# Reshaping a minibinder against a response regulator domain

An arginine sits in a loop of the target, just after a proline and a phenylalanine and just before an isoleucine, placing a positive charge amid hydrophobic side chains. This stretch and the face of a nearby helix form the binding site on a response regulatory domain-containing protein from the PVC group.

Target sequence: MARILLVDDEETVLRSMGILLKGEGHTIVAIQKSDEAARLVQSESFDLLITDLRMAPVDGMQLMRLAHESHPAMPMIVISAYAADAIAEQSFATGCVAYIKKPFRIQQVIDAVRKALASSG

Starting minibinder, 90 residues: NEEEEEIEMVVLMAQDWAYLALKFENKGKSAEDIEEVFEILKDILKQQVKNMSKKAKKKLKVKLKKMFTKAFKNNPEFLAKAMKIVKEVI

Co-folded model of the target and the binder:
Amino acid sequence: MARILLVDDEETVLRSMGILLKGEGHTIVAIQKSDEAARLVQSESFDLLITDLRMAPVDGMQLMRLAHESHPAMPMIVISAYAADAIAEQSFATGCVAYIKKPFRIQQVIDAVRKALASSG
Amino acid sequence: NEEEEEIEMVVLMAQDWAYLALKFENKGKSAEDIEEVFEILKDILKQQVKNMSKKAKKKLKVKLKKMFTKAFKNNPEFLAKAMKIVKEVI
């Protein structure tokens, strides 16, 4: 059981990921507004951050940097429509442990979350 | 080719959500939760077909109907919901 911060400006992604991960037994804090997510990651504790990259006013790279500064041990997963290898490399350099391209398969997400949480315990 | 791979990916995604609906029913999840799974399936299909050619949509429609008929062969209510989604979206 993990408390997961899920950030994406697309309501459909929040709904789909939310019901999927709640079905796996996790507690989901789903945030559509990236500036709210930035405040939450600095003020609350989470076991995992899952974030999109293309968001405003705080983009996903910036959110990951804030999350890493506040919670250096918290794993981070990126889910993004961008396919460019350079963006994936930059995401890993910023500290994410998995980069998932949209569109995704359900099992791809479940496996990534399981692996990320297993590294902490 | 790229168009065929896109169609196949959408069918596999739809299959994932079809089986999730069946899993929810088997676990005794509420009718509201199961309906949400179908609403998500509908929204995913809307998003995926948005930029597809007319030819690709027609091929996808045939493949989805075949997949849903197989997945829901023992669940006519779920089959009817899925067929309605295909008709409305594609």

All structures and binding effects described here come from computation rather than measurement.

In the starting model, binder helix 1 lies across the target loop. Binder D16 forms a salt bridge with target R105 and a hydrogen bond to the backbone of I106, while binder M9, L12 and M13 rest against the loop. Binder W17, L20 and F24 cover a patch that includes target I106 and I19. From helix 2, binder E36 and D43 pair with target R15.

Each variant is compared with its parent, the best design so far. Its replacements carry forward only if it improves on that parent.

## 1. D16P+E39R+Q48N

Predicted affinity falls sharply with D16P+E39R+Q48N. The variant cannot be placed reliably, so its contacts are unknown. Proline removes the carboxylate that engaged target R105 and I106, and it may distort helix 1. On helix 2, E39R puts a positive charge near target R15, and Q48N shortens a side chain that touched target P103. Any of these could contribute.

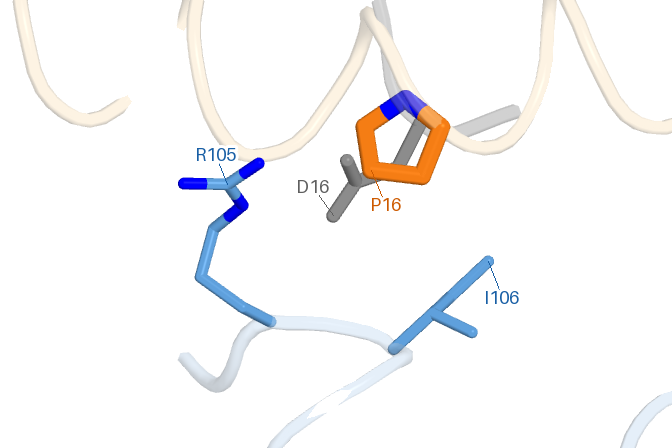
D16P laid onto the parent's pose, with the old side chain gray, the new one orange, and target R105 and I106 blue. Dashes in these pictures mark polar contacts in a single prediction; the text counts only contacts that most of the models share.

## 2. K29F

K29F brings a predicted gain. The lysine, in a binder loop, had no lasting contact, whereas phenylalanine lies against target K22 and G23. Glycine leaves the helix surface open, which plausibly suits a flat ring. Binder W17 and L20 also gain contact with target L20, and binder D33 forms a salt bridge with target K22. This variant becomes the parent.

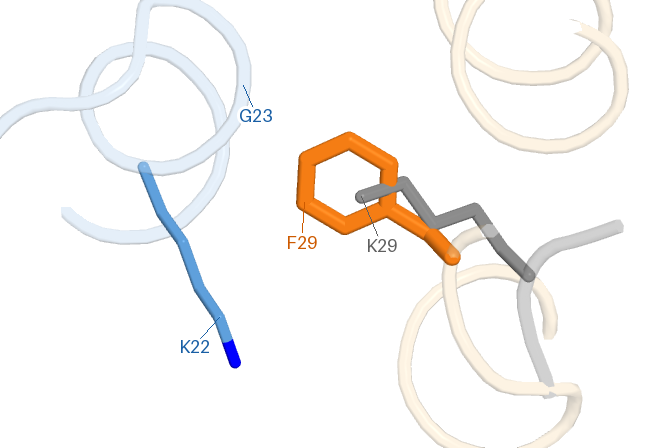
K29F beside target K22 and G23.

## 3. L20K+D33T

With L20K+D33T, predicted affinity falls. On helix 1, the new lysine still touches target I106 but gives up target L20. On helix 2, threonine stays against target I19 but cannot keep the salt bridge to K22. Binder F29 also loses its contacts, and binder K23 its pairing with target E24, so the cost may be spread over several positions.

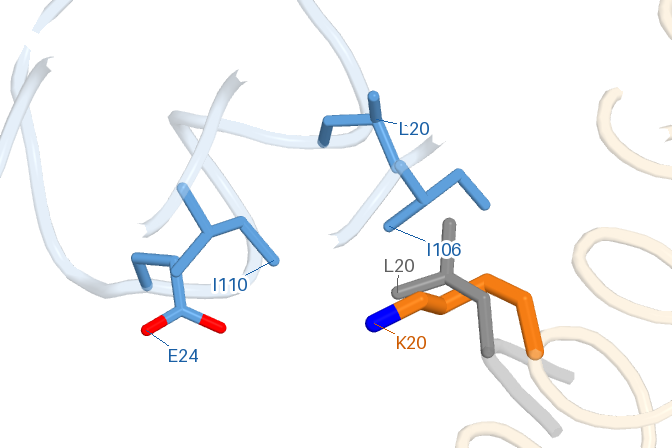
Binder L20K with target L20, E24, I106 and I110.

## 4. E77K

E77K leaves predicted affinity essentially unchanged. The position lies on binder helix 4, and neither side chain holds a contact with the target, which probably explains why a charge reversal matters so little. The parent keeps E77.

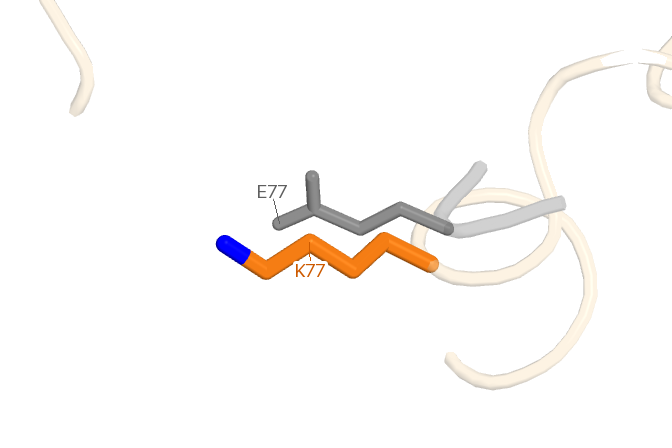
E77K, with no target residue near enough to draw.

## 5. K27H

Predicted affinity holds about steady with K27H. The lysine, late in helix 1, only grazed target G23, and histidine makes no persistent contact. There seems to be little to lose here, and the replacement is not kept.

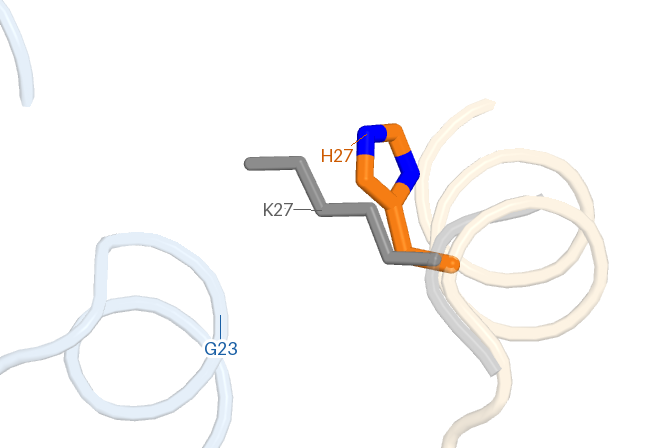
K27H near target G23.

## 6. L20K

On its own, L20K causes a large predicted loss. Lysine keeps target I106 and gains a salt bridge to E24, but contact with target L20 disappears for both this residue and binder W17. Binder F29 also slips off target K22. The new ion pair apparently cannot repay the lost hydrophobic packing. The contacts do not explain why the loss was milder alongside D33T.

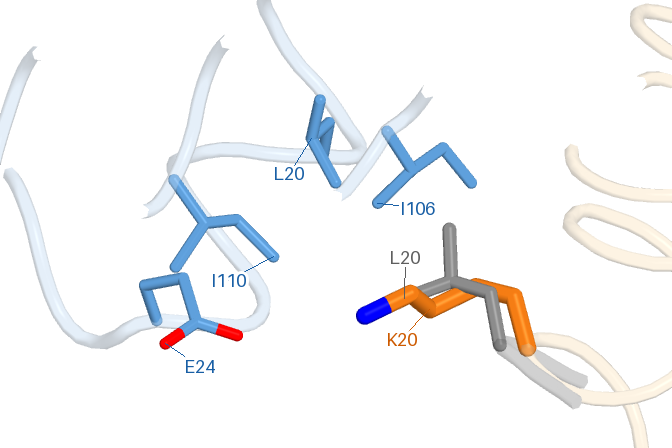
Binder L20K among target L20, E24, I106 and I110.

## 7. F24H

F24H lowers predicted affinity. Phenylalanine on helix 1 sat against target I19 and G23, which the smaller, more polar histidine only brushes. Binder W17 and L20 lose target L20, and binder F29 loses target K22. This suggests that the phenyl ring helps seat its neighbours as well as covering its own patch.

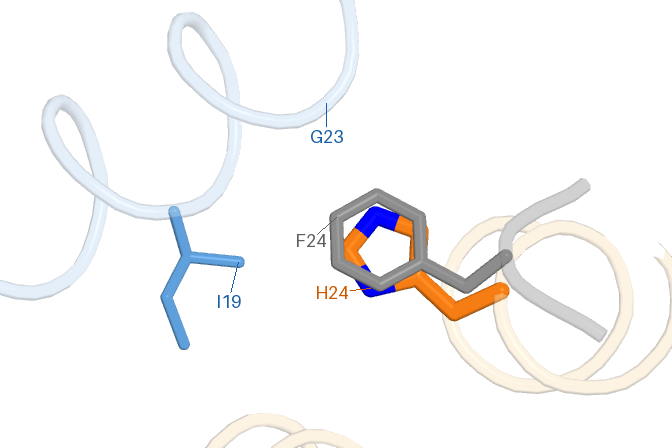
F24H facing target I19 and G23.

## 8. W17Y+F24M+D33V

The combination W17Y+F24M+D33V gives a predicted loss. Tryptophan on helix 1 spanned target S16, I19, L20 and I106, but tyrosine reaches only S16 and I106. Methionine loses target G23, and valine forfeits the salt bridge to target K22. New contacts elsewhere, including a hydrogen bond from binder K27 to the backbone of target G23, appear insufficient to compensate.

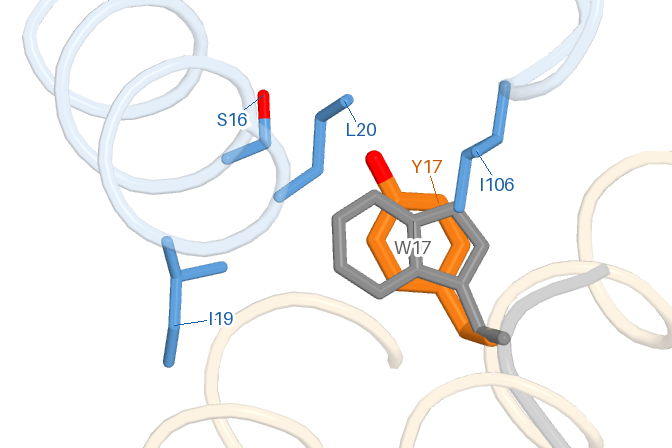
W17Y with target S16, I19, L20 and I106.

## 9. W17F+I40T

Predicted affinity drops with W17F+I40T. Like tyrosine, phenylalanine keeps target S16 and I106 while missing I19 and L20. Threonine on helix 2 retains the isoleucine's contacts with target S16 and I19 and adds R15. The smaller ring is therefore the likelier cause, although this pair does not separate the two effects.

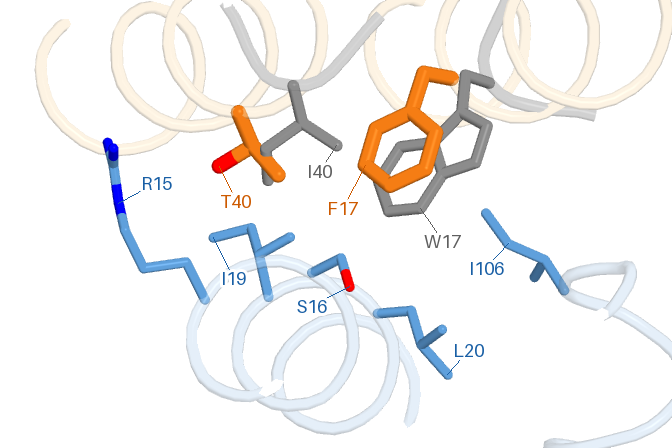
W17F+I40T with target R15, S16, I19, L20 and I106.

## 10. M13E+K23T

A steep predicted loss follows M13E+K23T. Both helix 1 positions let go of the target: methionine had rested on P103, and lysine had paired with E24. Glutamate is a poor partner for a nonpolar proline ring, and threonine has neither the reach nor the charge of lysine. Either change could matter.

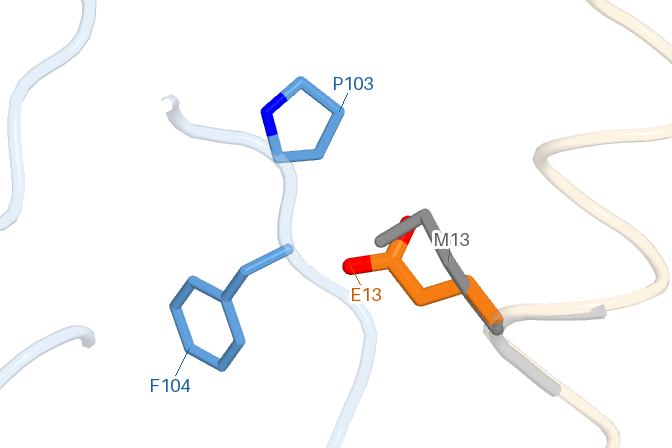
M13E near target P103 and F104.

## 11. F24M

F24M alone sends predicted affinity down sharply. Methionine still touches target I19 and G23, so the contacts explain neither the loss nor why it exceeds that of variant 8. Taken with F24H, the result suggests that this position prefers a side chain that is both rigid and hydrophobic.

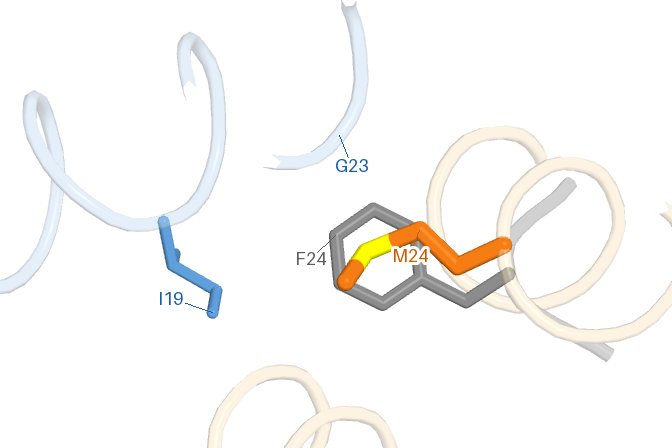
F24M against target I19 and G23.

## 12. L12E+D16N+L20W

For L12E+D16N+L20W, the predicted loss is large. No dependable bound arrangement emerges from these helix 1 changes. Glutamate replaces a leucine that lay along target R105, asparagine removes the charge that paired with that arginine, and tryptophan may crowd target L20 and I106. Their separate costs are unknown.

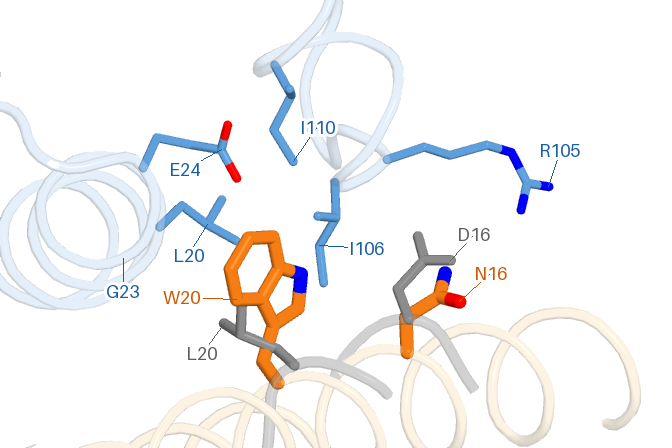
Binder D16N+L20W with target L20, G23, E24, R105, I106 and I110.

## 13. L12Y+D16F+F29E

Predicted affinity falls far below the parent's with L12Y+D16F+F29E. The binder's placement is again uncertain. Phenylalanine cannot reproduce the polar bonds of binder D16, tyrosine adds bulk near target R105, and glutamate removes the ring beside target K22 and G23. Every variant lacking D16 has lost a reliable pose, which implicates that residue without isolating it.

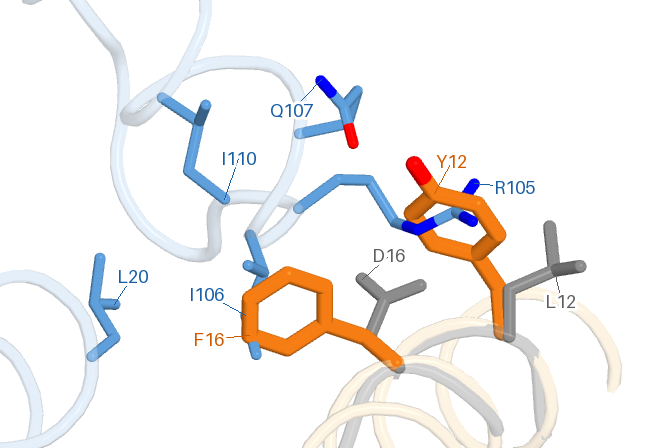
L12Y+D16F laid onto the parent's pose, with target L20, R105, I106, Q107 and I110.

## 14. L12M

L12M makes no appreciable difference to predicted affinity. Methionine lies along target R105 as leucine did, suggesting that this contact does not demand one exact nonpolar shape. The parent still carries only K29F.

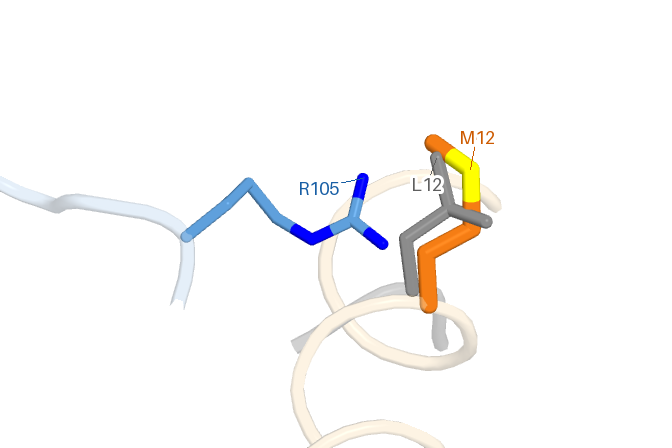
L12M alongside target R105.

## 15. W17Q

W17Q produces a predicted loss. Glutamine only skims target I106 and gives up S16, I19 and L20. This single replacement supports what variants 8 and 9 suggested: the broad indole ring probably bridges the target helix and I106 better than smaller side chains can.

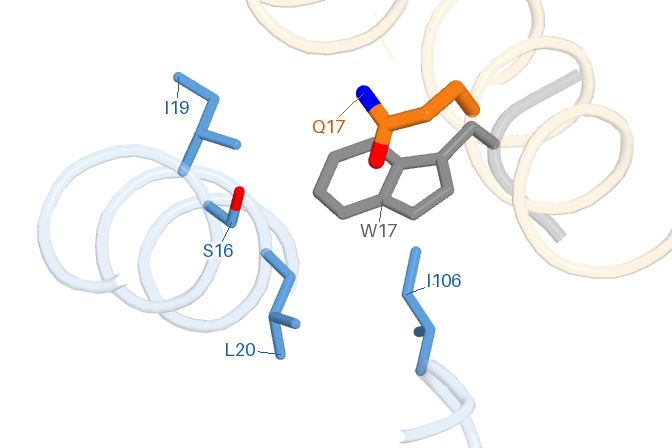
W17Q with target S16, I19, L20 and I106.

## 16. M9F+L12A

Predicted affinity rises with M9F+L12A. In the parent's model, M9 on helix 1 touches only target R105, whereas phenylalanine covers P103 too. Alanine keeps its contact with R105 despite its size. Aromatic rings often stack well on proline, and the smaller neighbour may make room, but neither replacement is tested alone. Both join K29F in the new parent.

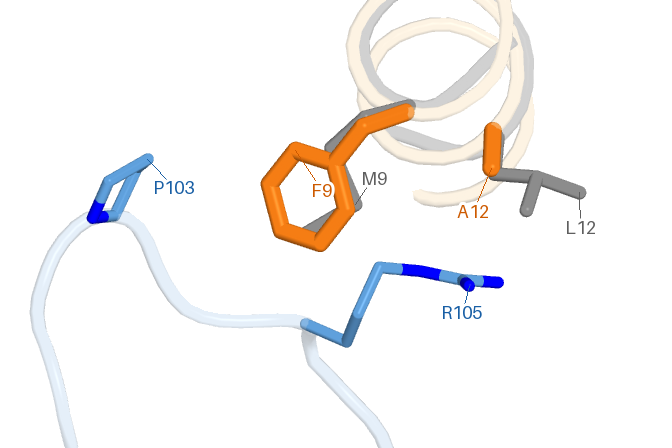
M9F+L12A beside target P103 and R105.

## 17. F9R+F29W

F9R+F29W results in a predicted loss. Arginine abandons target P103 and R105, perhaps repelled by the latter's charge. Tryptophan in the binder loop touches target K22 and G23, where this parent's F29 touches only G23, but binder D33 loses target I19. Position 9 looks the likelier source, leaving the effect of tryptophan unresolved.

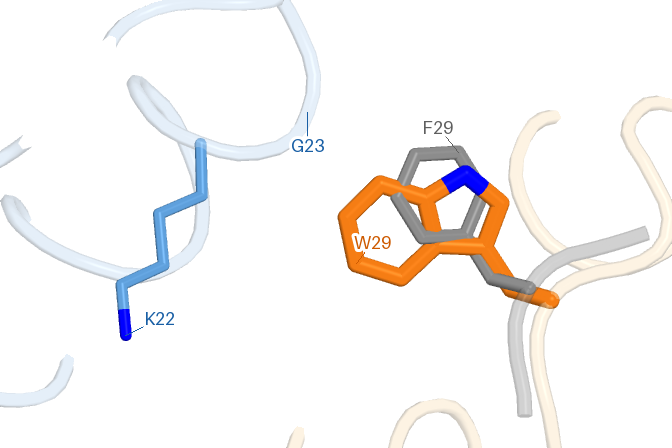
F29W beside target K22 and G23.

## 18. A12D+M13F

With A12D+M13F, predicted affinity declines. Aspartate hardly reaches target R105 and forms no salt bridge. Phenylalanine trades methionine's packing against target P103 for glancing contacts along the loop. Binder F9 and D16 also lose their packing against R105, and binder W17 loses target L20. An acid placed near an arginine does not necessarily pair with it.

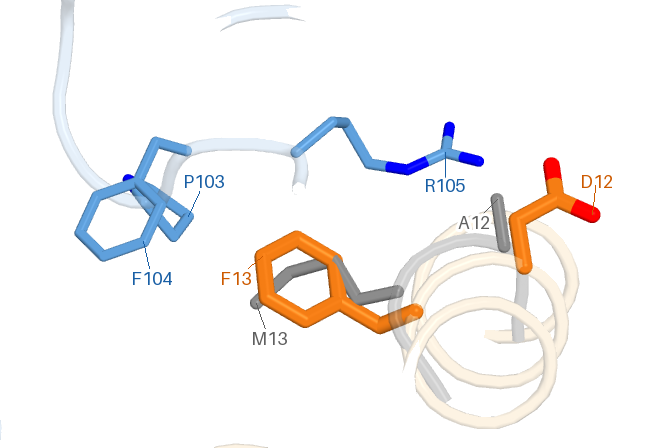
A12D+M13F with target P103, F104 and R105.

## 19. Y19L+E39S+I40V

Y19L+E39S+I40V yields a predicted gain. On helix 2, serine forms a hydrogen bond to target R15, which glutamate had only brushed. Valine keeps target R15 and S16 while releasing I19, and binder D33 gains packing against target K22. Binder position 19, on helix 1, has no stable contact before or after. The hydrogen bond is a plausible contributor, but its effect is not isolated. All three replacements are kept.

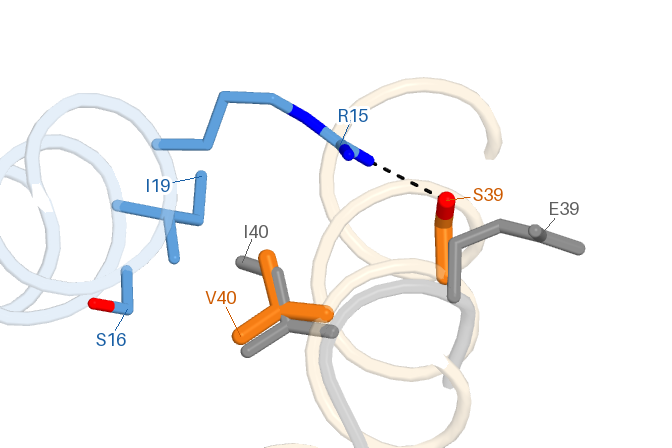
E39S+I40V with target R15, S16 and I19.

## The resulting design

Variant 19 is the best design overall, carrying M9F+L12A+Y19L+K29F+E39S+I40V. Its predicted affinity is far above that of the starting design, and its interface is modelled with confidence.

Final sequence: NEEEEEIEFVVAMAQDWALLALKFENKGFSAEDIEEVFSVLKDILKQQVKNMSKKAKKKLKVKLKKMFTKAFKNNPEFLAKAMKIVKEVI

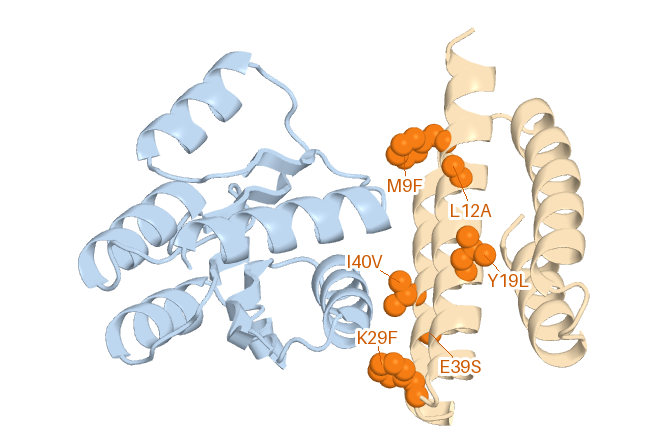
The final complex, with the target pale blue, the binder pale orange, and side chains that differ from the start as orange spheres.

## What this target wants from a binder

At the target loop, the predictions favor an aspartate at binder position 16, engaging both target R105 and the backbone of I106. Nonpolar neighbours suit it: binder F9 and M13 against target P103, with some freedom of size at position 12.

Across target I19, L20, G23 and I106, they favor a hydrophobic surface built from binder W17, L20 and F24 and extended by F29. Single replacements support each of these four choices. Around that surface, the best model places polar partners: binder K23 for target E24, binder D33 for target K22, and binder E36, S39 and D43 for target R15. Their individual value is less certain.

The predictions argue against shrinking binder W17, exchanging F24 for a polar or flexible side chain, or putting lysine at position 20, even for a new salt bridge. On the weaker evidence of combined replacements, they also discourage removing D16 or placing charges at binder positions 9, 12 and 13.